Side-chain edits in an antibody Fv modelled against a Blautia HPr domain

An exposed site that mixes nonpolar helical surface with polar strands and loops poses a double problem: a binder must cover the hydrocarbon without leaving nearby polar groups short of partners. The site examined here lay on an HPr domain-containing protein from Blautia, and the sequence used may represent just one domain of it. The binder was an antibody Fv. Every structure and every effect on binding was computed, and none was measured.

Target sequence: MKKQTITISDLEKSCKHPFSELVGTACRFQSKILLSCGETQINAKSIMGVMAFNLSPGTSIDIIAEGPDEDMAVKAIEAFLLCR

Starting Fv: VH: EVQLVESGAEVKKPGASVKVSCKASGYTVTRAFFHWVRQAPGQRLEWMGWINFYNGNTKYSQKFQDRVTITRDTSASTAYMELSSLRSEDTAIYYCARGATPYNEDEDYSLVFYMYYWGQGTLVTVSS VL: QSALTQPASVSGSPGQSITISCTGTSSDVEGYIGVSWFQQHPGKAPKLMLYDVSKRPSGVSSRFSGSKSGNTASLTISGLQAEDEADYYCSSVTLSRRWVFGGGTKLTVL

Numbering is sequential along each chain and follows no antibody scheme. Binder residues are marked HC (heavy chain) or LC (light chain), and unmarked residues belong to the target. Each mutant was made from, and compared with, the best design up to that point, called the incumbent.

LC I33D replaced an isoleucine in CDR-L1 that rested against Ile47, Met48 and Met51 on a target helix. The calculation strongly disfavored this mutant and gave no reliable binding geometry. A carboxylate pressed against these nonpolar side chains would probably lose its water without gaining a partner.

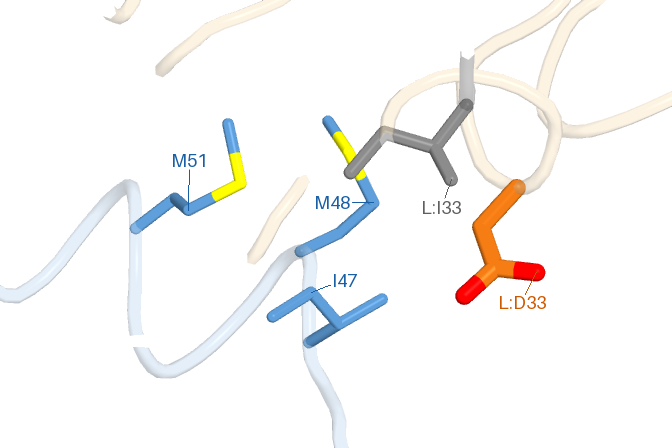
LC I33D, overlaid on the incumbent's pose near Ile47, Met48 and Met51, with the old side chain gray, the new one orange and target residues blue. Each close-up shows one of several predicted models, with close polar atoms joined by dashes; the discussion ignores those that don't recur across predictions.

HC N55V/D108F/F113M combined edits in CDR-H2 and CDR-H3. HC Asn55 had only grazed Asn54, as HC Asp108 had Ser46, whereas HC Phe113 lay against Met48, Met51 and Ala52. Binding was predicted to be much worse, and the Fv could not be placed with confidence. A flexible methionine may cover the helix less well than a flat ring, but the loss of either polar side chain could also have been responsible.

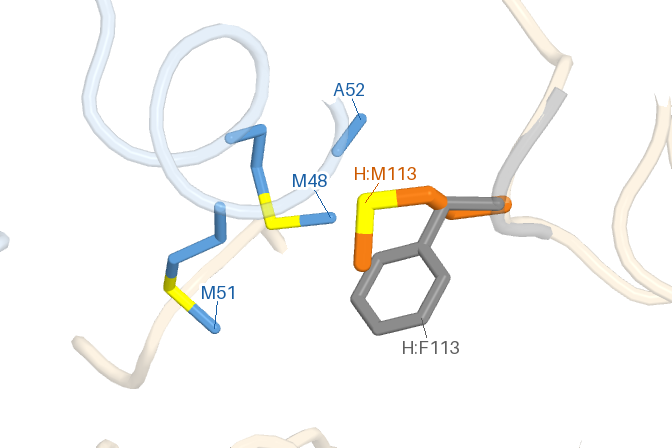
HC F113M, overlaid on the incumbent's pose beside Met48, Met51 and Ala52.

HC F33Y added a hydroxyl to the CDR-H1 ring that sat on Ala52. The mutant was heavily disfavored by the calculation, with no dependable model of the complex. So large an effect from one oxygen suggested a snug site with neither room nor a partner for a hydroxyl.

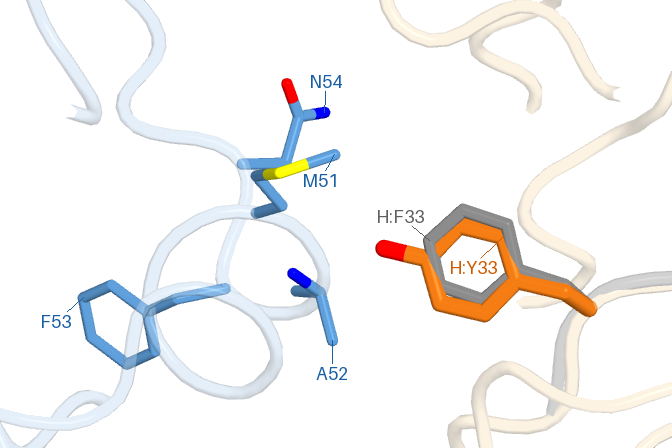
HC F33Y, overlaid on the incumbent's pose near Met51, Ala52, Phe53 and Asn54.

HC F33W put an indole in place of the same phenyl ring over Ala52. It was predicted to bind far worse, and its position on the target was uncertain. Both tyrosine and tryptophan add bulk and a polar group, so the likely lesson was that this site accommodated little beyond a plain phenyl ring.

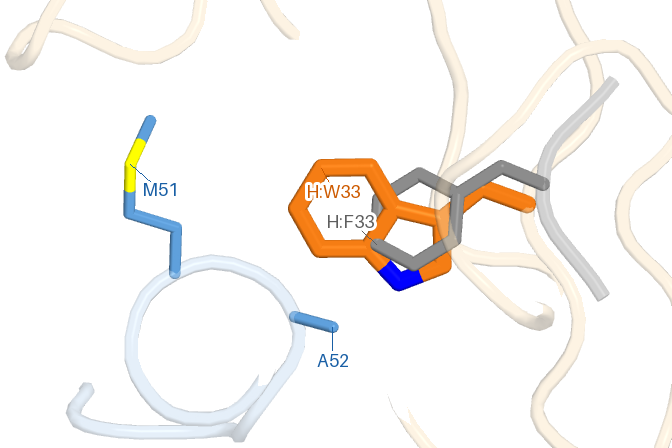
HC F33W with Met51 and Ala52.

HC R31Y/S110D changed a CDR-H1 arginine that formed a salt bridge with Glu39 and a CDR-H3 serine that touched Met48. The calculation disfavored the pair. HC Tyr31 leaned on Thr40, while HC Asp110 kept the Met48 contact and hydrogen-bonded to Ser46 and the Gly49 backbone. These bonds may not have repaid the cost of placing a charge beside methionine, although that effect could not be separated from the loss of the arginine.

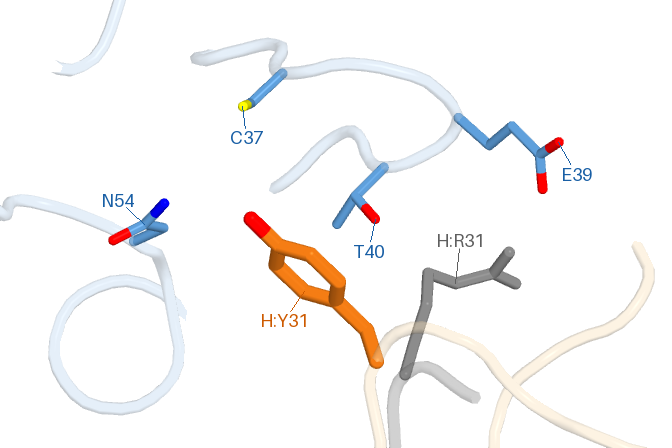
HC R31Y with Cys37, Glu39, Thr40 and Asn54.

HC V112D introduced a charge where a CDR-H3 valine had only brushed Ala52. Predicted binding was essentially unchanged, and the incumbent was retained. The aspartate found no lasting partner on the target, and HC Tyr109 lost its contact with Ile42. This marginal position presumably left a carboxylate enough access to water.

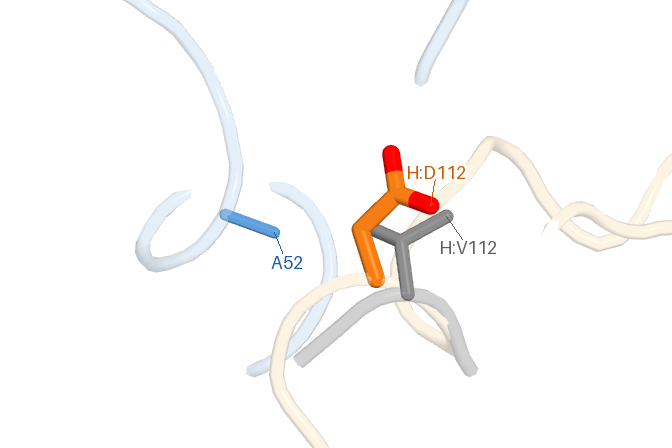
HC V112D with Ala52.

HC N55S shortened the CDR-H2 asparagine that lightly touched Asn54. The mutant was predicted to bind much worse and yielded no trustworthy complex. So faint a contact did not explain the result. The amide may have supported the loop or offered polar bonding that neither serine nor the earlier valine could supply.

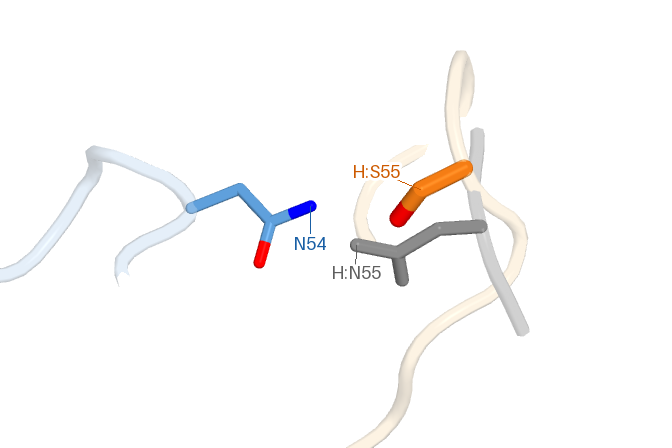
HC N55S with Asn54.

HC Y109F/LC V29I removed the hydroxyl from a CDR-H3 tyrosine and enlarged a CDR-L1 valine. The tyrosine had hydrogen-bonded to Thr40 and lain across Thr40 and Ile42 on a target strand, while the valine made no persistent target contact. The calculation was strongly against this mutant and left its orientation unresolved. Loss of the hydrogen bond was one possible cause, and crowding within the LC loop was another.

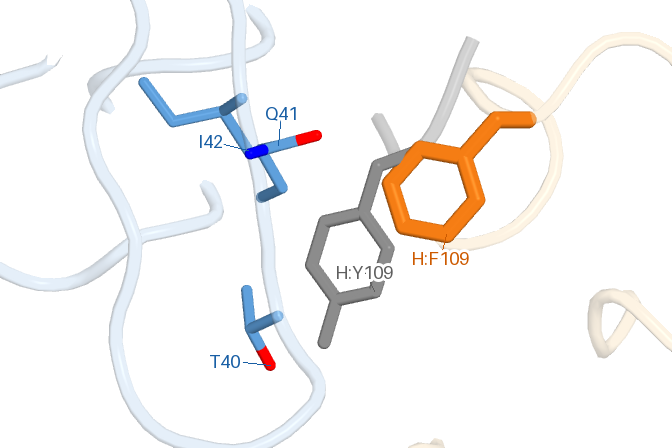
HC Y109F from the mutant also carrying LC V29I, overlaid on the incumbent's pose near Thr40, Gln41 and Ile42.

HC Y109P/Y114V replaced that tyrosine over Thr40 and Ile42 together with another in CDR-H3 that contacted Met48. Predicted binding fell sharply, and no credible arrangement emerged. The edits removed aromatic surface facing both the strand and the helix, and proline may also have bent the loop.

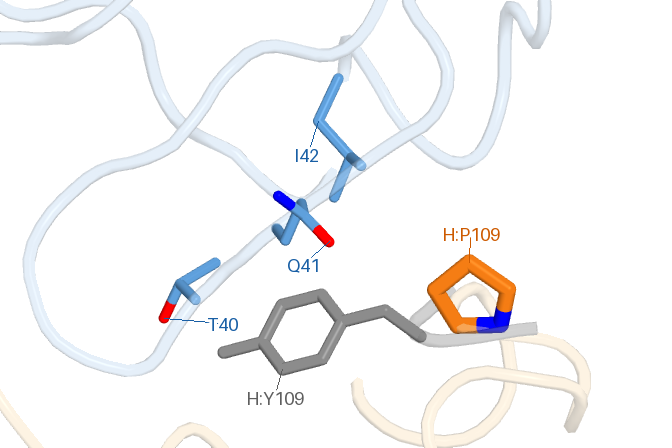
HC Y109P, overlaid on the incumbent's pose near Thr40, Gln41 and Ile42.

HC F33M/Y109F altered both the ring on Ala52 and the tyrosine bonded to Thr40. This combination was greatly disfavored by the calculation, which could not settle on a bound geometry. Methionine may lack the shape needed over Ala52, but the missing hydroxyl confounded that reading.

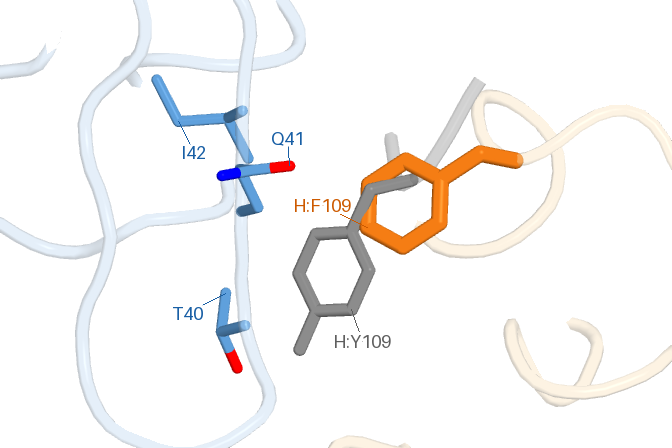
HC Y109F from the mutant also carrying HC F33M, overlaid on the incumbent's pose near Thr40, Gln41 and Ile42.

HC Y54Q exchanged a CDR-H2 tyrosine that had no regular contact with the target. The mutant was predicted to bind better and became the incumbent. The glutamine also stayed clear of the target, but the adjacent HC Asn55 gained a hydrogen bond to Asn54, while LC Val93 lost contact with Met51. The benefit was probably indirect, with the slimmer side chain letting the loop present its asparagine more effectively.

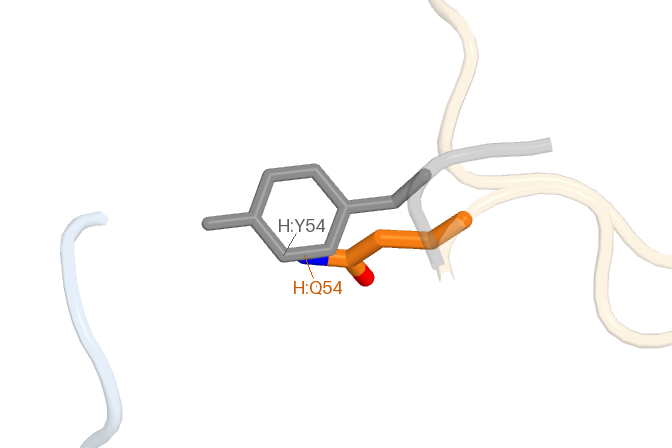
HC Y54Q, with no target residue close enough to be drawn.

LC R97V removed a CDR-L3 arginine that lay along Phe19 and Met51 and hydrogen-bonded to the Met51 backbone. The calculation disfavored it by a wide margin and could not position the Fv reliably. Arginine offers a long aliphatic stem ending in hydrogen-bond donors, and valine probably lacked both the reach and the polar tip for this site.

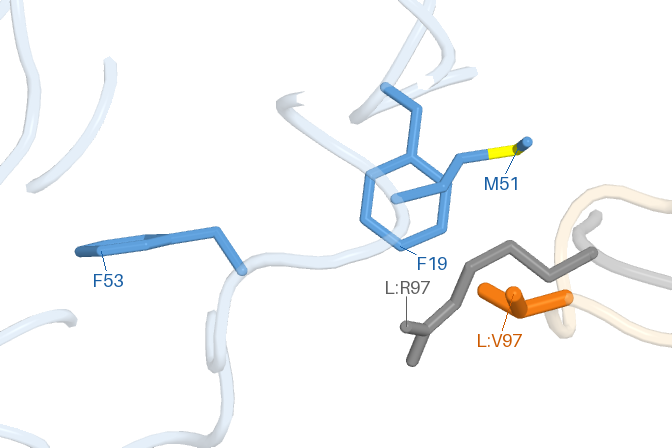
LC R97V with Phe19, Met51 and Phe53.

HC N52R/LC S96I changed residues in CDR-H2 and CDR-L3, neither of which had consistently touched the target. The pair was favored by the calculation and was carried forward alongside HC Y54Q. HC Arg52 hydrogen-bonded to the Ala52 backbone and lay against Asn54, while LC Ile96 just reached His17. The longer arginine plausibly bridged a gap to a backbone carbonyl at the helix end, although neither edit was tested alone.

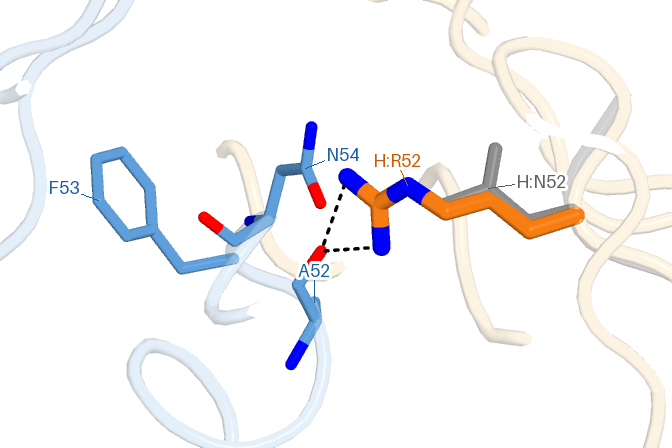
HC N52R with Ala52, Phe53 and Asn54.

HC R31E/E105Y/LC E30G altered charges in CDR-H1, CDR-H3 and CDR-L1. In this incumbent, HC Arg31 no longer paired with Glu39 and merely skimmed Thr40, and neither glutamate had a stable target contact. Binding was predicted to improve, and all three edits entered the incumbent. HC Glu31 and LC Gly30 did not engage the target, HC Tyr105 lightly touched Glu39 and Gln41, and HC Lys59 gained a salt bridge with Glu12. A small shift in the Fv's seating may have allowed that bridge, but the gain could not be assigned to any one edit.

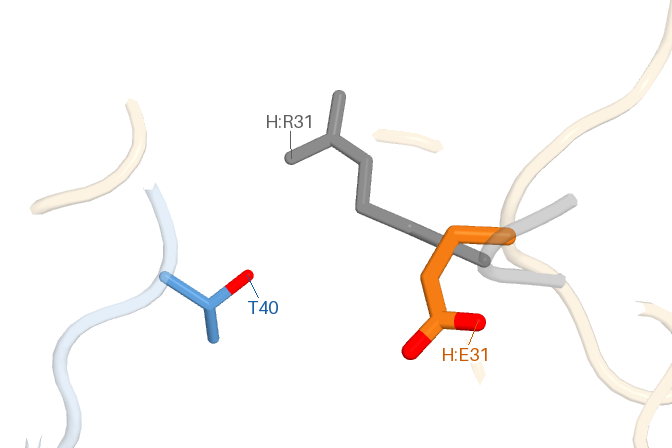
HC R31E with Thr40.

HC F33N/S110R/F113L replaced the ring on Ala52, the serine beside Met48, and the ring spanning Met48, Met51 and Ala52. The mutant was predicted to bind far worse, with no well-defined complex, and was not kept. Loss of aromatic cover and the arrival of a bulky charge beside Met48 were both plausible causes.

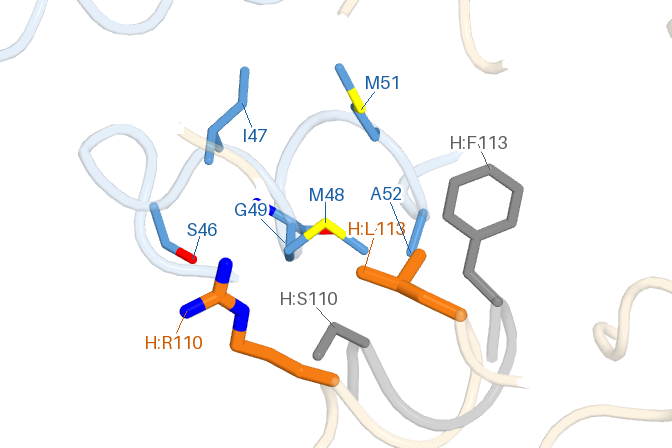
HC F113L and HC S110R, overlaid on the incumbent's pose near Ser46, Ile47, Met48, Gly49, Met51 and Ala52.

HC V112G/F113Y/LC D52A changed the valine that grazed Ala52, the phenylalanine over Met48, Met51 and Ala52, and a CDR-L2 aspartate at the edge of Met48. The calculation strongly disfavored the combination and produced no convincing placement. The hydroxyl may have suited the nonpolar helix poorly, or glycine may have loosened CDR-H3, and a role for the LC edit could not be excluded.

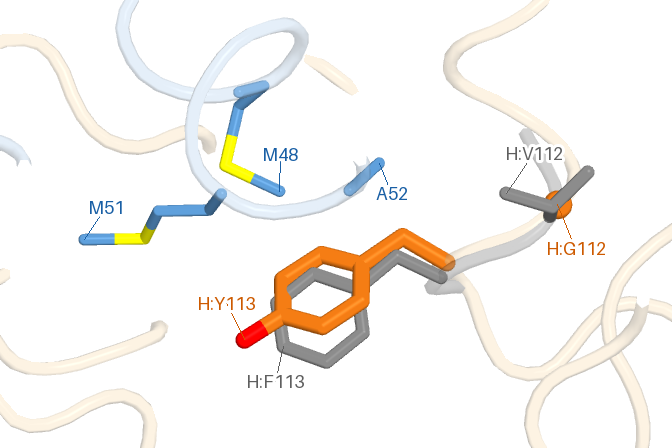
HC F113Y and HC V112G, overlaid on the incumbent's pose near Met48, Met51 and Ala52.

The best design overall carried HC R31E/N52R/Y54Q/E105Y and LC E30G/S96I. It was predicted to bind far better than the starting Fv, and its interface was modelled with confidence.

Final Fv: VH: EVQLVESGAEVKKPGASVKVSCKASGYTVTEAFFHWVRQAPGQRLEWMGWIRFQNGNTKYSQKFQDRVTITRDTSASTAYMELSSLRSEDTAIYYCARGATPYNYDEDYSLVFYMYYWGQGTLVTVSS VL: QSALTQPASVSGSPGQSITISCTGTSSDVGGYIGVSWFQQHPGKAPKLMLYDVSKRPSGVSSRFSGSKSGNTASLTISGLQAEDEADYYCSSVTLIRRWVFGGGTKLTVL

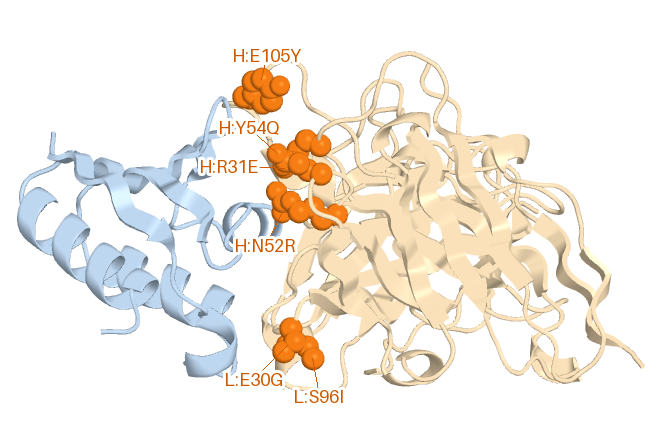
The final complex, with the target pale blue, the binder pale orange and the side chains that differ from the start shown as orange spheres.

The predictions favored a close-fitting, largely nonpolar cover for Ile47, Met48, Met51 and Ala52. In the final model this came from HC Phe33, HC Phe113, HC Tyr114, LC Ile33, LC Val93 and LC Trp99, with the small HC Ser110 beside Met48. HC Tyr109 extended the cover to Thr40 and Ile42, and LC Leu95 met His17. Single edits supported a plain phenyl ring at HC 33, an aliphatic side chain at LC 33 and a long hydrogen-bond donor at LC 97, next to Phe19 and Met51. The case for HC Phe113, HC Tyr109, HC Tyr114 and HC Ser110 rested only on combined edits, and HC Tyr109 no longer hydrogen-bonded to Thr40 in the final model.

Around this core, the favored design placed polar groups where they had partners. LC Arg97 bonded to the backbone of Met51, and HC Arg52 to that of Ala52 and Phe53. HC Asn55 and HC Asn57 bonded to Ser56, and HC Lys59 paired with Glu12. The predictions argued against a charge at LC 33, added bulk or polarity at HC 33, and shortening HC Asn55 or LC Arg97. They favored keeping the core intact and editing positions that had little or no target contact, as with glutamine at HC 54, although HC Asn55 showed that a light contact did not make a residue dispensable.